# Fitting a minibinder to a TNase-like domain

A leucine sits among lysines on one helix of the target, a TNase-like domain-containing protein, offering a hydrophobic foothold in positively charged surroundings. The binder has 63 residues, forming two helices and an acidic tail. All structures here are modelled, and the effects on binding are judged computationally rather than measured.

Target sequence: MYEYNAKLIRIVDGDTLDAMIDIGFDVWVKKRIRLAGINAPESRTRDLEEKKLGLKAKSRLAEVLDEANNEFRIISHGVGKYGRCLGEIFIGDVSVNSQLLEEGIVRKYK

Starting binder: QSIKKRITRVLTMILIAIVDIKEELAKSDDDSPESSEIMRILDQVEKFVFRFMGDDEEDEDDD

Co-folded model of the target and the binder:
């Protein structure tokens, strides 16, 4: 299990963000993190209903991380083909992936 | 407290409001030049806001 401290750079959408990940030895890497197990509505679509839901998911993810001073931990499930990190992010004992899913803002993704 | 963080939250609320306006225009069946111009202006504002919020650095390619 690969667990790292991270600092938010920006929210890309409700299931994707960019962060600086502390991999030790004063080395920080910038990675795009895809939140495992969830799928947010698209925030850049022409479908207004989906866009609105996607923007709400983006806003909520930003709010949740802001409450933790934009600092979190990531449990990495691996790095994908294009260098994106798939993982679950945590604030304390709370999984942000699970929180967004429980709030009904995102959908479950296998 | 980061000013960029606070502004970004407000900008996201603005994007949601823009979607609400677009939904109302679509419901109204109003095809007037004024409605079309409003829609185009809202698209431009939305694009700018997305660029500001998501384009502090250049967007990554999906390749």
């Amino acid at each position: 299990m690969y667990e790292y401290n991270a600092k938010l750079i920006r929210i890309v959408d409700g299931d994707t963000l960019d962060a600086m990940i502390d991999i030790g030895f004063d080395v920080w890497v910038k990675k795009r993190i895809r939140l495992a197990g969830i799928n947010a509505p698209e925030s850049r679509t022409r479908d207004l209903e989906e866009k609105k839901l996607g923007l709400k998911a983006k806003s909520r993810l930003a709010e949740v991380l802001d409450e933790a001073n934009n600092e979190f931990r990531i449990i990495s499930h691996g790095v994908g083909k294009y260098g994106r990190c798939l993982g679950e992010i945590f604030i304390g004992d709370v999984s942000v992936n699970s929180q967004l899913l429980e709030e009904g803002i995102v959908r479950k993704y296998k | 407290q980061s000013i960029k963080k606070r502004i970004t939250r407000v900008l996201t609320m603005i994007l949601i409001a823009i979607v609400d306006i677009k939904e109302e225009l679509a419901k109204s069946d109003d095809d007037s030049p004024e409605s079309s111009e409003i829609m185009r202006i809202l698209d431009q504002v939305e694009k700018f806001v997305f660029r500001f919020m998501g384009d502090d650095e250049e967007d990554e390619d999906d390749d």

That leucine is the target's Leu55. The binder's first helix runs across it, reaching the target's Leu48 at one end and Asp66 at the other. Each mutant carries replacements in the binder and is compared with the reference, the best design so far.

## The helical face and the tail

V19I/E46A is expected to reduce affinity. In the reference, Val19 nestles against the target's Leu48, Lys51 and Lys52, while Glu46 forms a salt bridge with Lys51. The mutant cannot be placed reliably, so extra bulk and the missing charge are both possible causes.

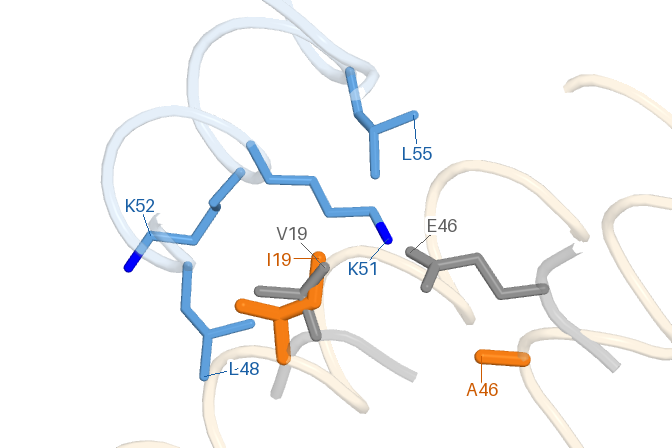
V19I/E46A beside the target's Leu48, Lys51, Lys52 and Leu55, with old side chains gray, new ones orange and target residues blue. Here and below, any dashes link polar atoms that lie close in one sampled model; the text counts only contacts that most of the models share.

L15W/D63Y underperforms in silico. Leu15 normally rests against the target's Leu55, whereas Asp63 only grazes its Tyr82. Tryptophan may be too large for this leucine-to-leucine contact, but no dependable bound structure emerges to test the idea.

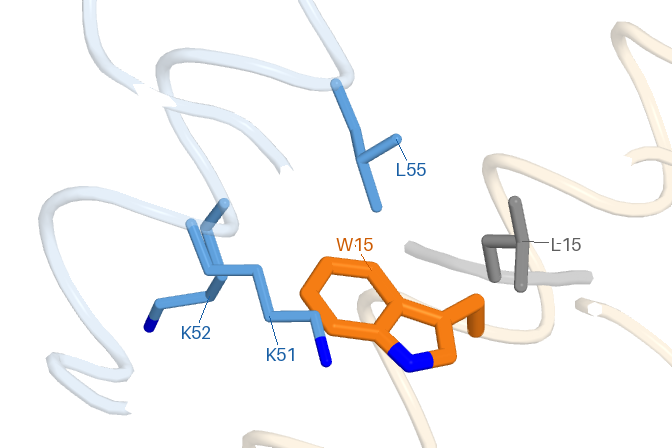
L15W near the target's Lys51, Lys52 and Leu55.

With Q1S/G54E/D59M/D63Q, predicted affinity is essentially unchanged, and the reference stays. The binder shifts, losing the Gly54 backbone hydrogen bond and the Asp59 salt bridge to the target's Arg10, while Glu54 pairs with the target's Arg44. Ser1, Met59 and Gln63 find no lasting partner. One arginine contact may compensate for another.

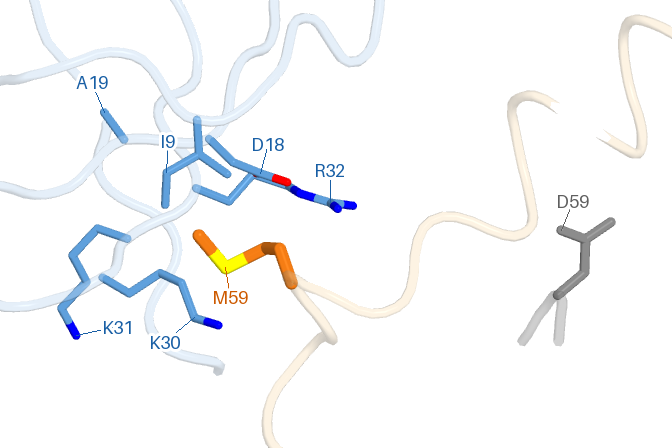
D59M, with the old binder laid onto the new pose, near the target's Ile9, Asp18 and Arg32.

## The ends of the first helix and the start of the tail

K5L/E23I is expected to enhance affinity greatly, and it becomes the reference. Lys5 merely brushed the target's Asn70, but Leu5 settles against its Leu8, Ile9 and Asn70. Ile23 keeps the contact Glu23 had with the target's Leu48 and gives up the salt bridge to Lys52, against which the binder's Asp20 now also leans. Hydrophobic side chains plausibly suit both ends of the helix, though their contributions cannot be separated.

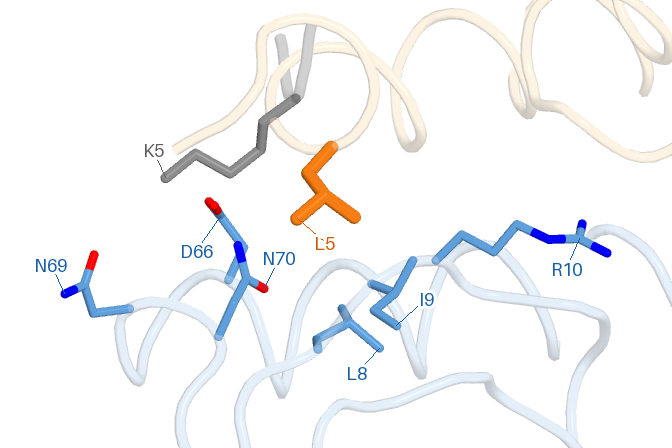
K5L among the target's Leu8, Ile9, Arg10 and Asn70.

D43T/D56S outperforms the reference in silico and takes its place. Neither aspartate had a steady partner. Thr43 has none either, Ser56 just skims the target's Arg44, and a backbone hydrogen bond between the binder's Asp55 and Arg44 disappears. These contacts do not explain the gain.

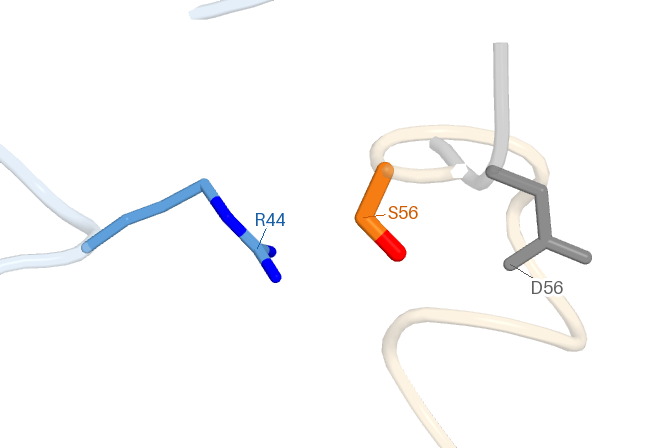
D56S beside the target's Arg44.

## The middle of the helical face

I16L/F50W is predicted to be tolerated, with no advantage, and is not adopted. Ile16 lies against the target's Leu55 and Lys56, and Leu16 adds Lys52. Trp50 extends the Leu55 contact of Phe50 to the target's Arg44 and Lys58. However, Val19 leaves the target's Leu48 and Asp20 stops leaning on Lys52, so gains and losses may cancel.

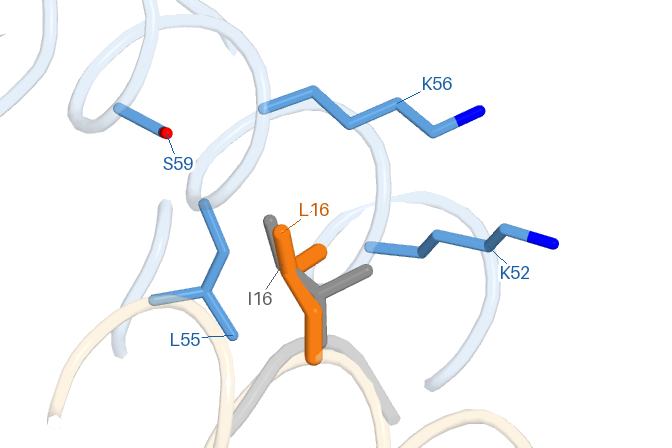
I16L with the target's Lys52, Leu55, Lys56 and Ser59.

Predicted affinity is much lower for I16W/D55N. Trp16 keeps the isoleucine's neighbours and adds contact with the target's Lys52, including a hydrogen bond to its backbone. Neutral Asn55 trades salt bridges with the target's Arg10 and Lys58 for hydrogen bonds to Lys58 and the Ile11 backbone. Further along, Leu5 loses the target's Asn70 and Arg9 its bridge to Asp66. New contacts form there too, but apparently cannot offset the lost charge pairs or a helix disturbed by the large ring.

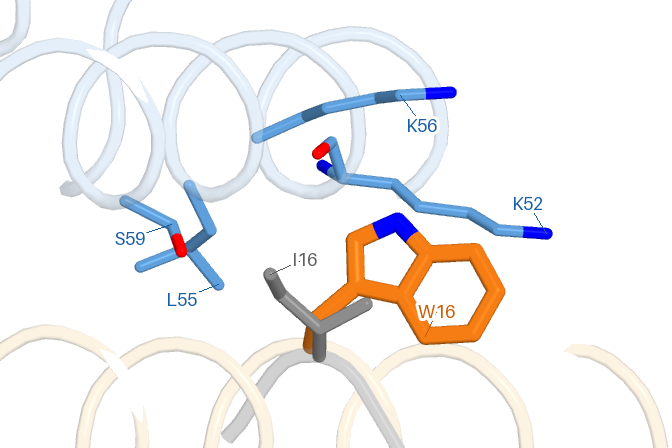
I16W with the target's Lys52, Leu55, Lys56 and Ser59.

## Around the target's Asp66 and Leu8

R9N/S56V leaves predicted affinity about level and is set aside. Arg9 lies along the target's Ala62 and Glu63 and pairs with Asp66, whereas the shorter Asn9 hardly reaches Ala62 and Asp66. Val56, like the serine, only grazes the target's Arg44. The Arg9 salt bridge appears dispensable, perhaps because exposed charges are already well satisfied by water.

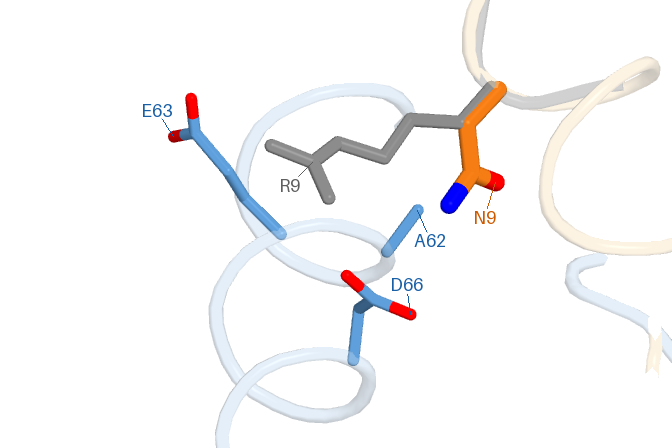
R9N opposite the target's Ala62, Glu63 and Asp66.

L5Y/R9N/L15Y/D55R is predicted to be severely damaging. The model finds no convincing placement. R9N was tolerated in the previous mutant, so suspicion falls on the rest: tyrosines replace the leucines that meet the target's Leu8 and Leu55, and a positive charge replaces the partner of its Arg10 and Lys58.

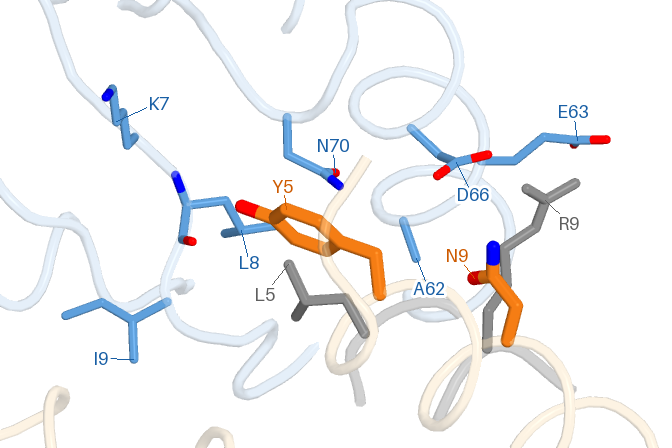
L5Y and R9N, with the mutant laid onto the earlier design's pose, near the target's Leu8, Ala62, Asp66 and Asn70.

Q1R/L5M/I23V/E60D also underperforms by a wide margin in silico, again without a trustworthy complex. Gln1 and Glu60 had little contact to lose, but Leu5 and Ile23 met the target's Leu8 and Leu48. Flexible methionine and shorter valine are both hydrophobic, which hints that shape matters too.

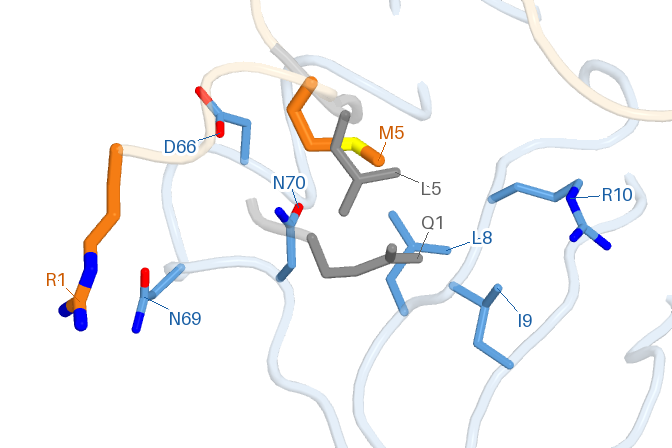
L5M and Q1R near the target's Leu8, Ile9, Asp66 and Asn70.

For R6Y/R9L/I16L/F50Y, predicted affinity is lower. Tyr6 loses the arginine's faint contact with the target's Asp66, and Leu9 spreads over its Ser59, Ala62, Glu63 and Asp66 without a salt bridge. Leu16 again adds the target's Lys52, Tyr50 moves from Leu55 to Lys51, and Val19 again loses Leu48. Covering polar residues with leucine may be unfavorable, though no replacement is isolated.

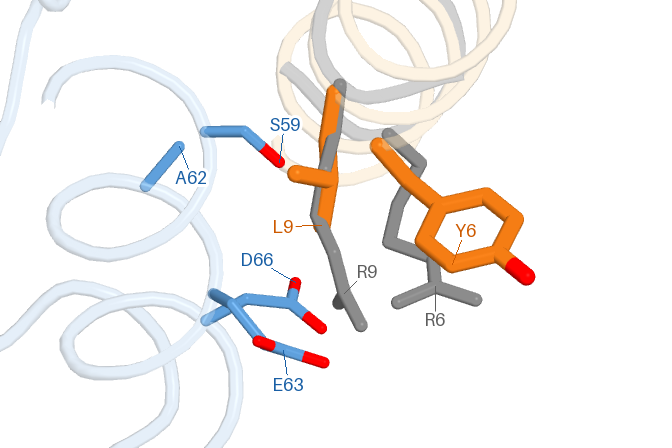
R9L and R6Y facing the target's Ser59, Ala62, Glu63 and Asp66.

R6L/R9V is expected to reduce affinity sharply. Leu6 brushes the target's Asp66 as Arg6 did, while Val9 drops the salt bridge and scarcely reaches its Ser59 and Ala62. Since Asn9 was tolerated, the bridge alone is an unlikely explanation. Removing both arginines, or putting hydrophobic groups beside an acidic patch, may be the cost.

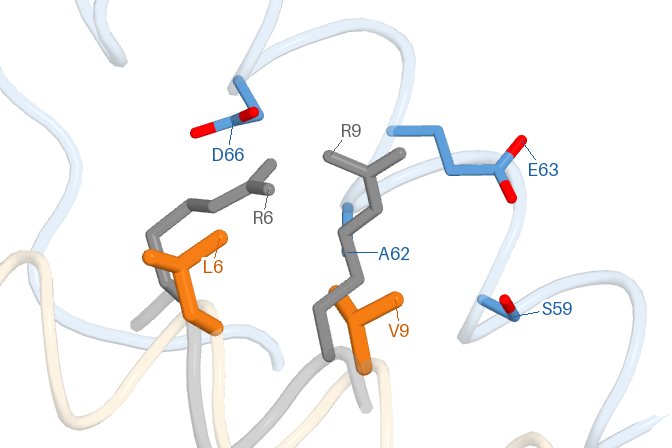
R9V and R6L facing the target's Ser59, Ala62, Glu63 and Asp66.

## The second helix and its surroundings

L5V/F50H/G54Q/D55E falls far below the reference in predicted affinity. The shorter Val5 loses the target's Leu8 and only skims Asn70, and His50 leaves the target's Leu55. Gln54 lacks the glycine's backbone hydrogen bond to the target's Arg10, while Glu55 pairs with Lys58 but no longer with Arg10. The hold on the strand carrying Leu8 and Arg10 thus seems to loosen from both sides.

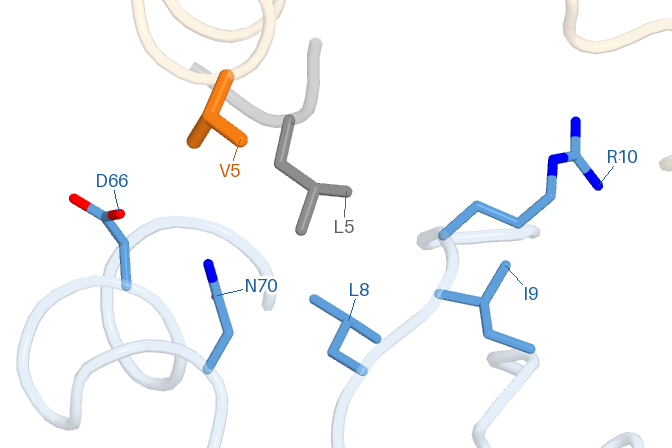
L5V near the target's Leu8, Ile9, Arg10 and Asn70.

K4R/R9N/M13K/F50D is predicted to be advantageous and becomes the reference. Met13 only grazed the target's Ser59, but Lys13 forms a salt bridge with its Glu63. The binder's Asp55 also regains its backbone hydrogen bond to the target's Arg44. These gains may outweigh the losses, as Asn9 gives up the target's Asp66 and Asp50 abandons Leu55. Position 4 has no steady partner before or after.

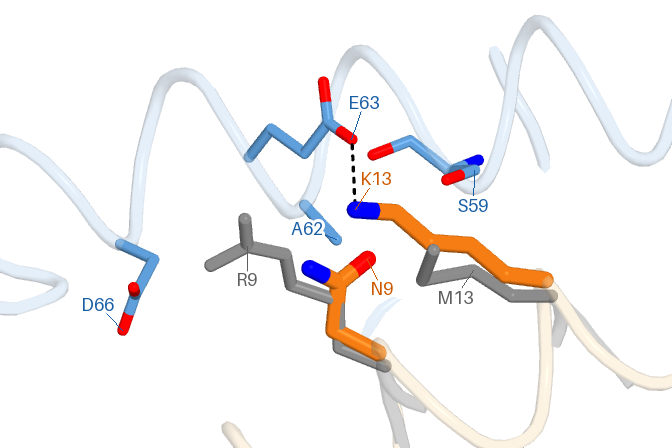
R9N and M13K opposite the target's Ser59, Ala62, Glu63 and Asp66.

## Along the first helix

Predicted affinity is lower with S2R/V19L. Ser2 had no regular partner, while Arg2 pairs with the target's Asp66 and hydrogen bonds to Asn69, and Arg6 also bridges to Asp66. Yet Leu19 keeps only the target's Lys51 and Lys52, losing Leu48, while Leu5 slips off its Asn70 and Thr12 off Lys58. Added polar contacts seem a poor exchange for close packing.

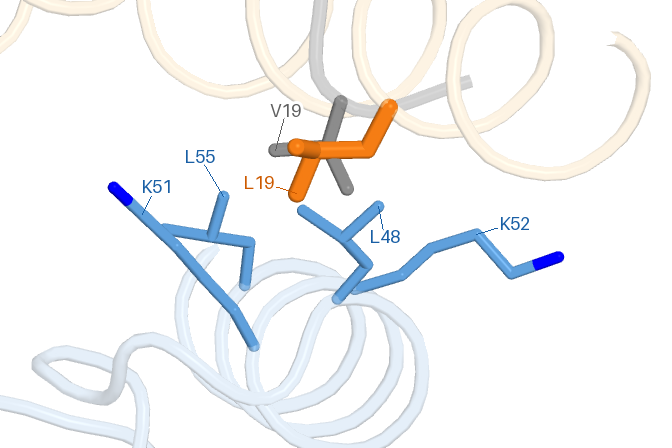
V19L beside the target's Leu48, Lys51, Lys52 and Leu55.

T12V/D62N performs about equally in silico, so the reference stands. Val12 lies against the target's Lys58 and Ser59 just as the similarly shaped threonine does, suggesting that the hydroxyl is unnecessary. Asn62 loses only a glancing contact with the target's Arg32.

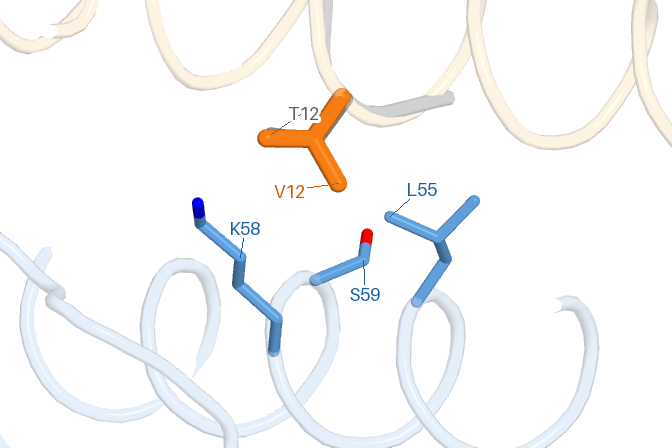
T12V against the target's Leu55, Lys58 and Ser59.

T12V/D20E/K47A/D62N is likewise predicted to be neutral and is not kept. Val12 and Asn62 behave as before, and position 47 stays clear of the target. Glu20 still leans on the target's Lys52 but lacks the salt bridge of Asp20, while Ile23 gains contact with its Glu49. That bridge looks expendable here.

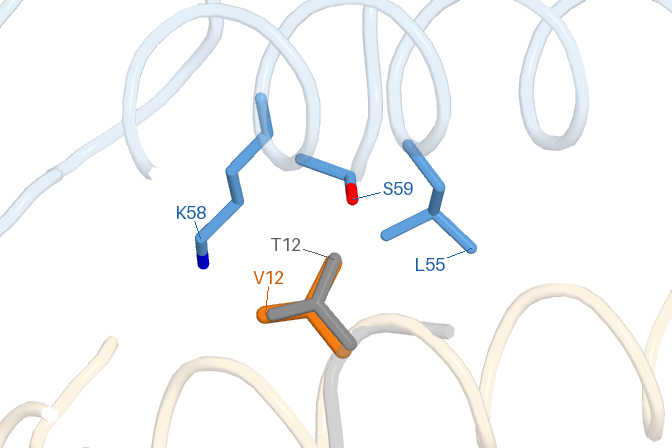
T12V, in the mutant also carrying D20E/K47A/D62N, with the target's Leu55, Lys58 and Ser59.

L5A/I23S is expected to reduce affinity greatly. Ala5 loses the target's Leu8 and Asn70 and just brushes Ile9, while Ser23 hardly reaches its Leu48. The binder shifts, and a new salt bridge from Asp50 to the target's Lys51 does not rescue it. Shrinking the same positions that K5L/E23I made hydrophobic supports the idea that together they anchor the helix.

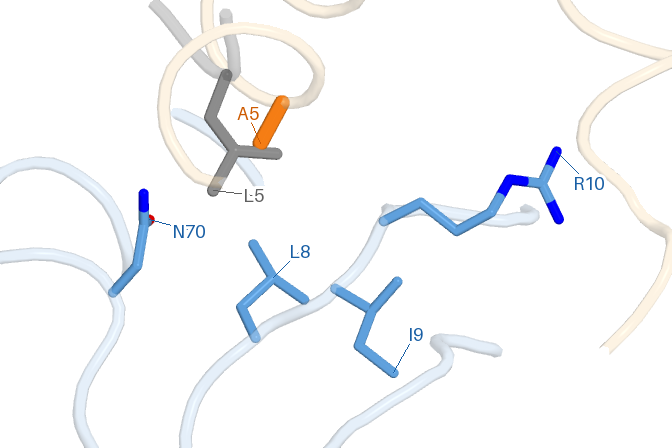
L5A near the target's Leu8, Ile9, Arg10 and Asn70.

## The interface as a whole

The best design combines K5L/E23I, D43T/D56S and K4R/R9N/M13K/F50D. Its interface is modelled with confidence, and its predicted affinity is far higher than that of the starting binder.

Final binder: QSIRLRITNVLTKILIAIVDIKIELAKSDDDSPESSEIMRILTQVEKFVDRFMGDSEEDEDDD

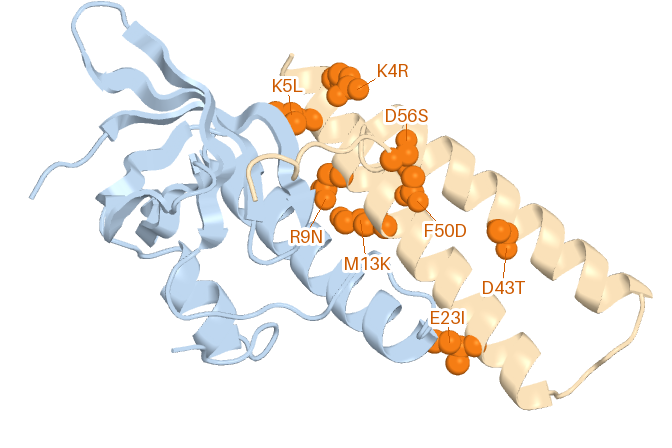
The final complex, with the target pale blue, the binder pale orange and side chains that differ from the start as orange spheres.

The predictions favor a helix held at both ends by hydrophobic side chains, with Leu5 against the target's Leu8 and Asn70, and Ile23 against its Leu48. Between them, they favor moderate size: Leu15 and Ile16 on the target's Leu55, Val19 among its Leu48, Lys51 and Lys52, and threonine or valine at binder position 12.

Around this core, the favored design places Lys13 opposite the target's Glu63, Glu46 opposite Lys51, and Asp55 by Arg10 and Lys58, with the Gly54 backbone also bonding to Arg10. Binder position 9 accepts arginine or asparagine, and position 50 need not be aromatic.

The predictions disfavor mutants that shrink the end anchors, put aromatic rings at binder positions 5, 15 or 16, enlarge Val19, make positions 6 and 9 hydrophobic together, or replace Asp55. Because replacements always came in groups, these are patterns rather than isolated effects, but they suggest preserving the fit of the hydrophobic side chains before adding salt bridges.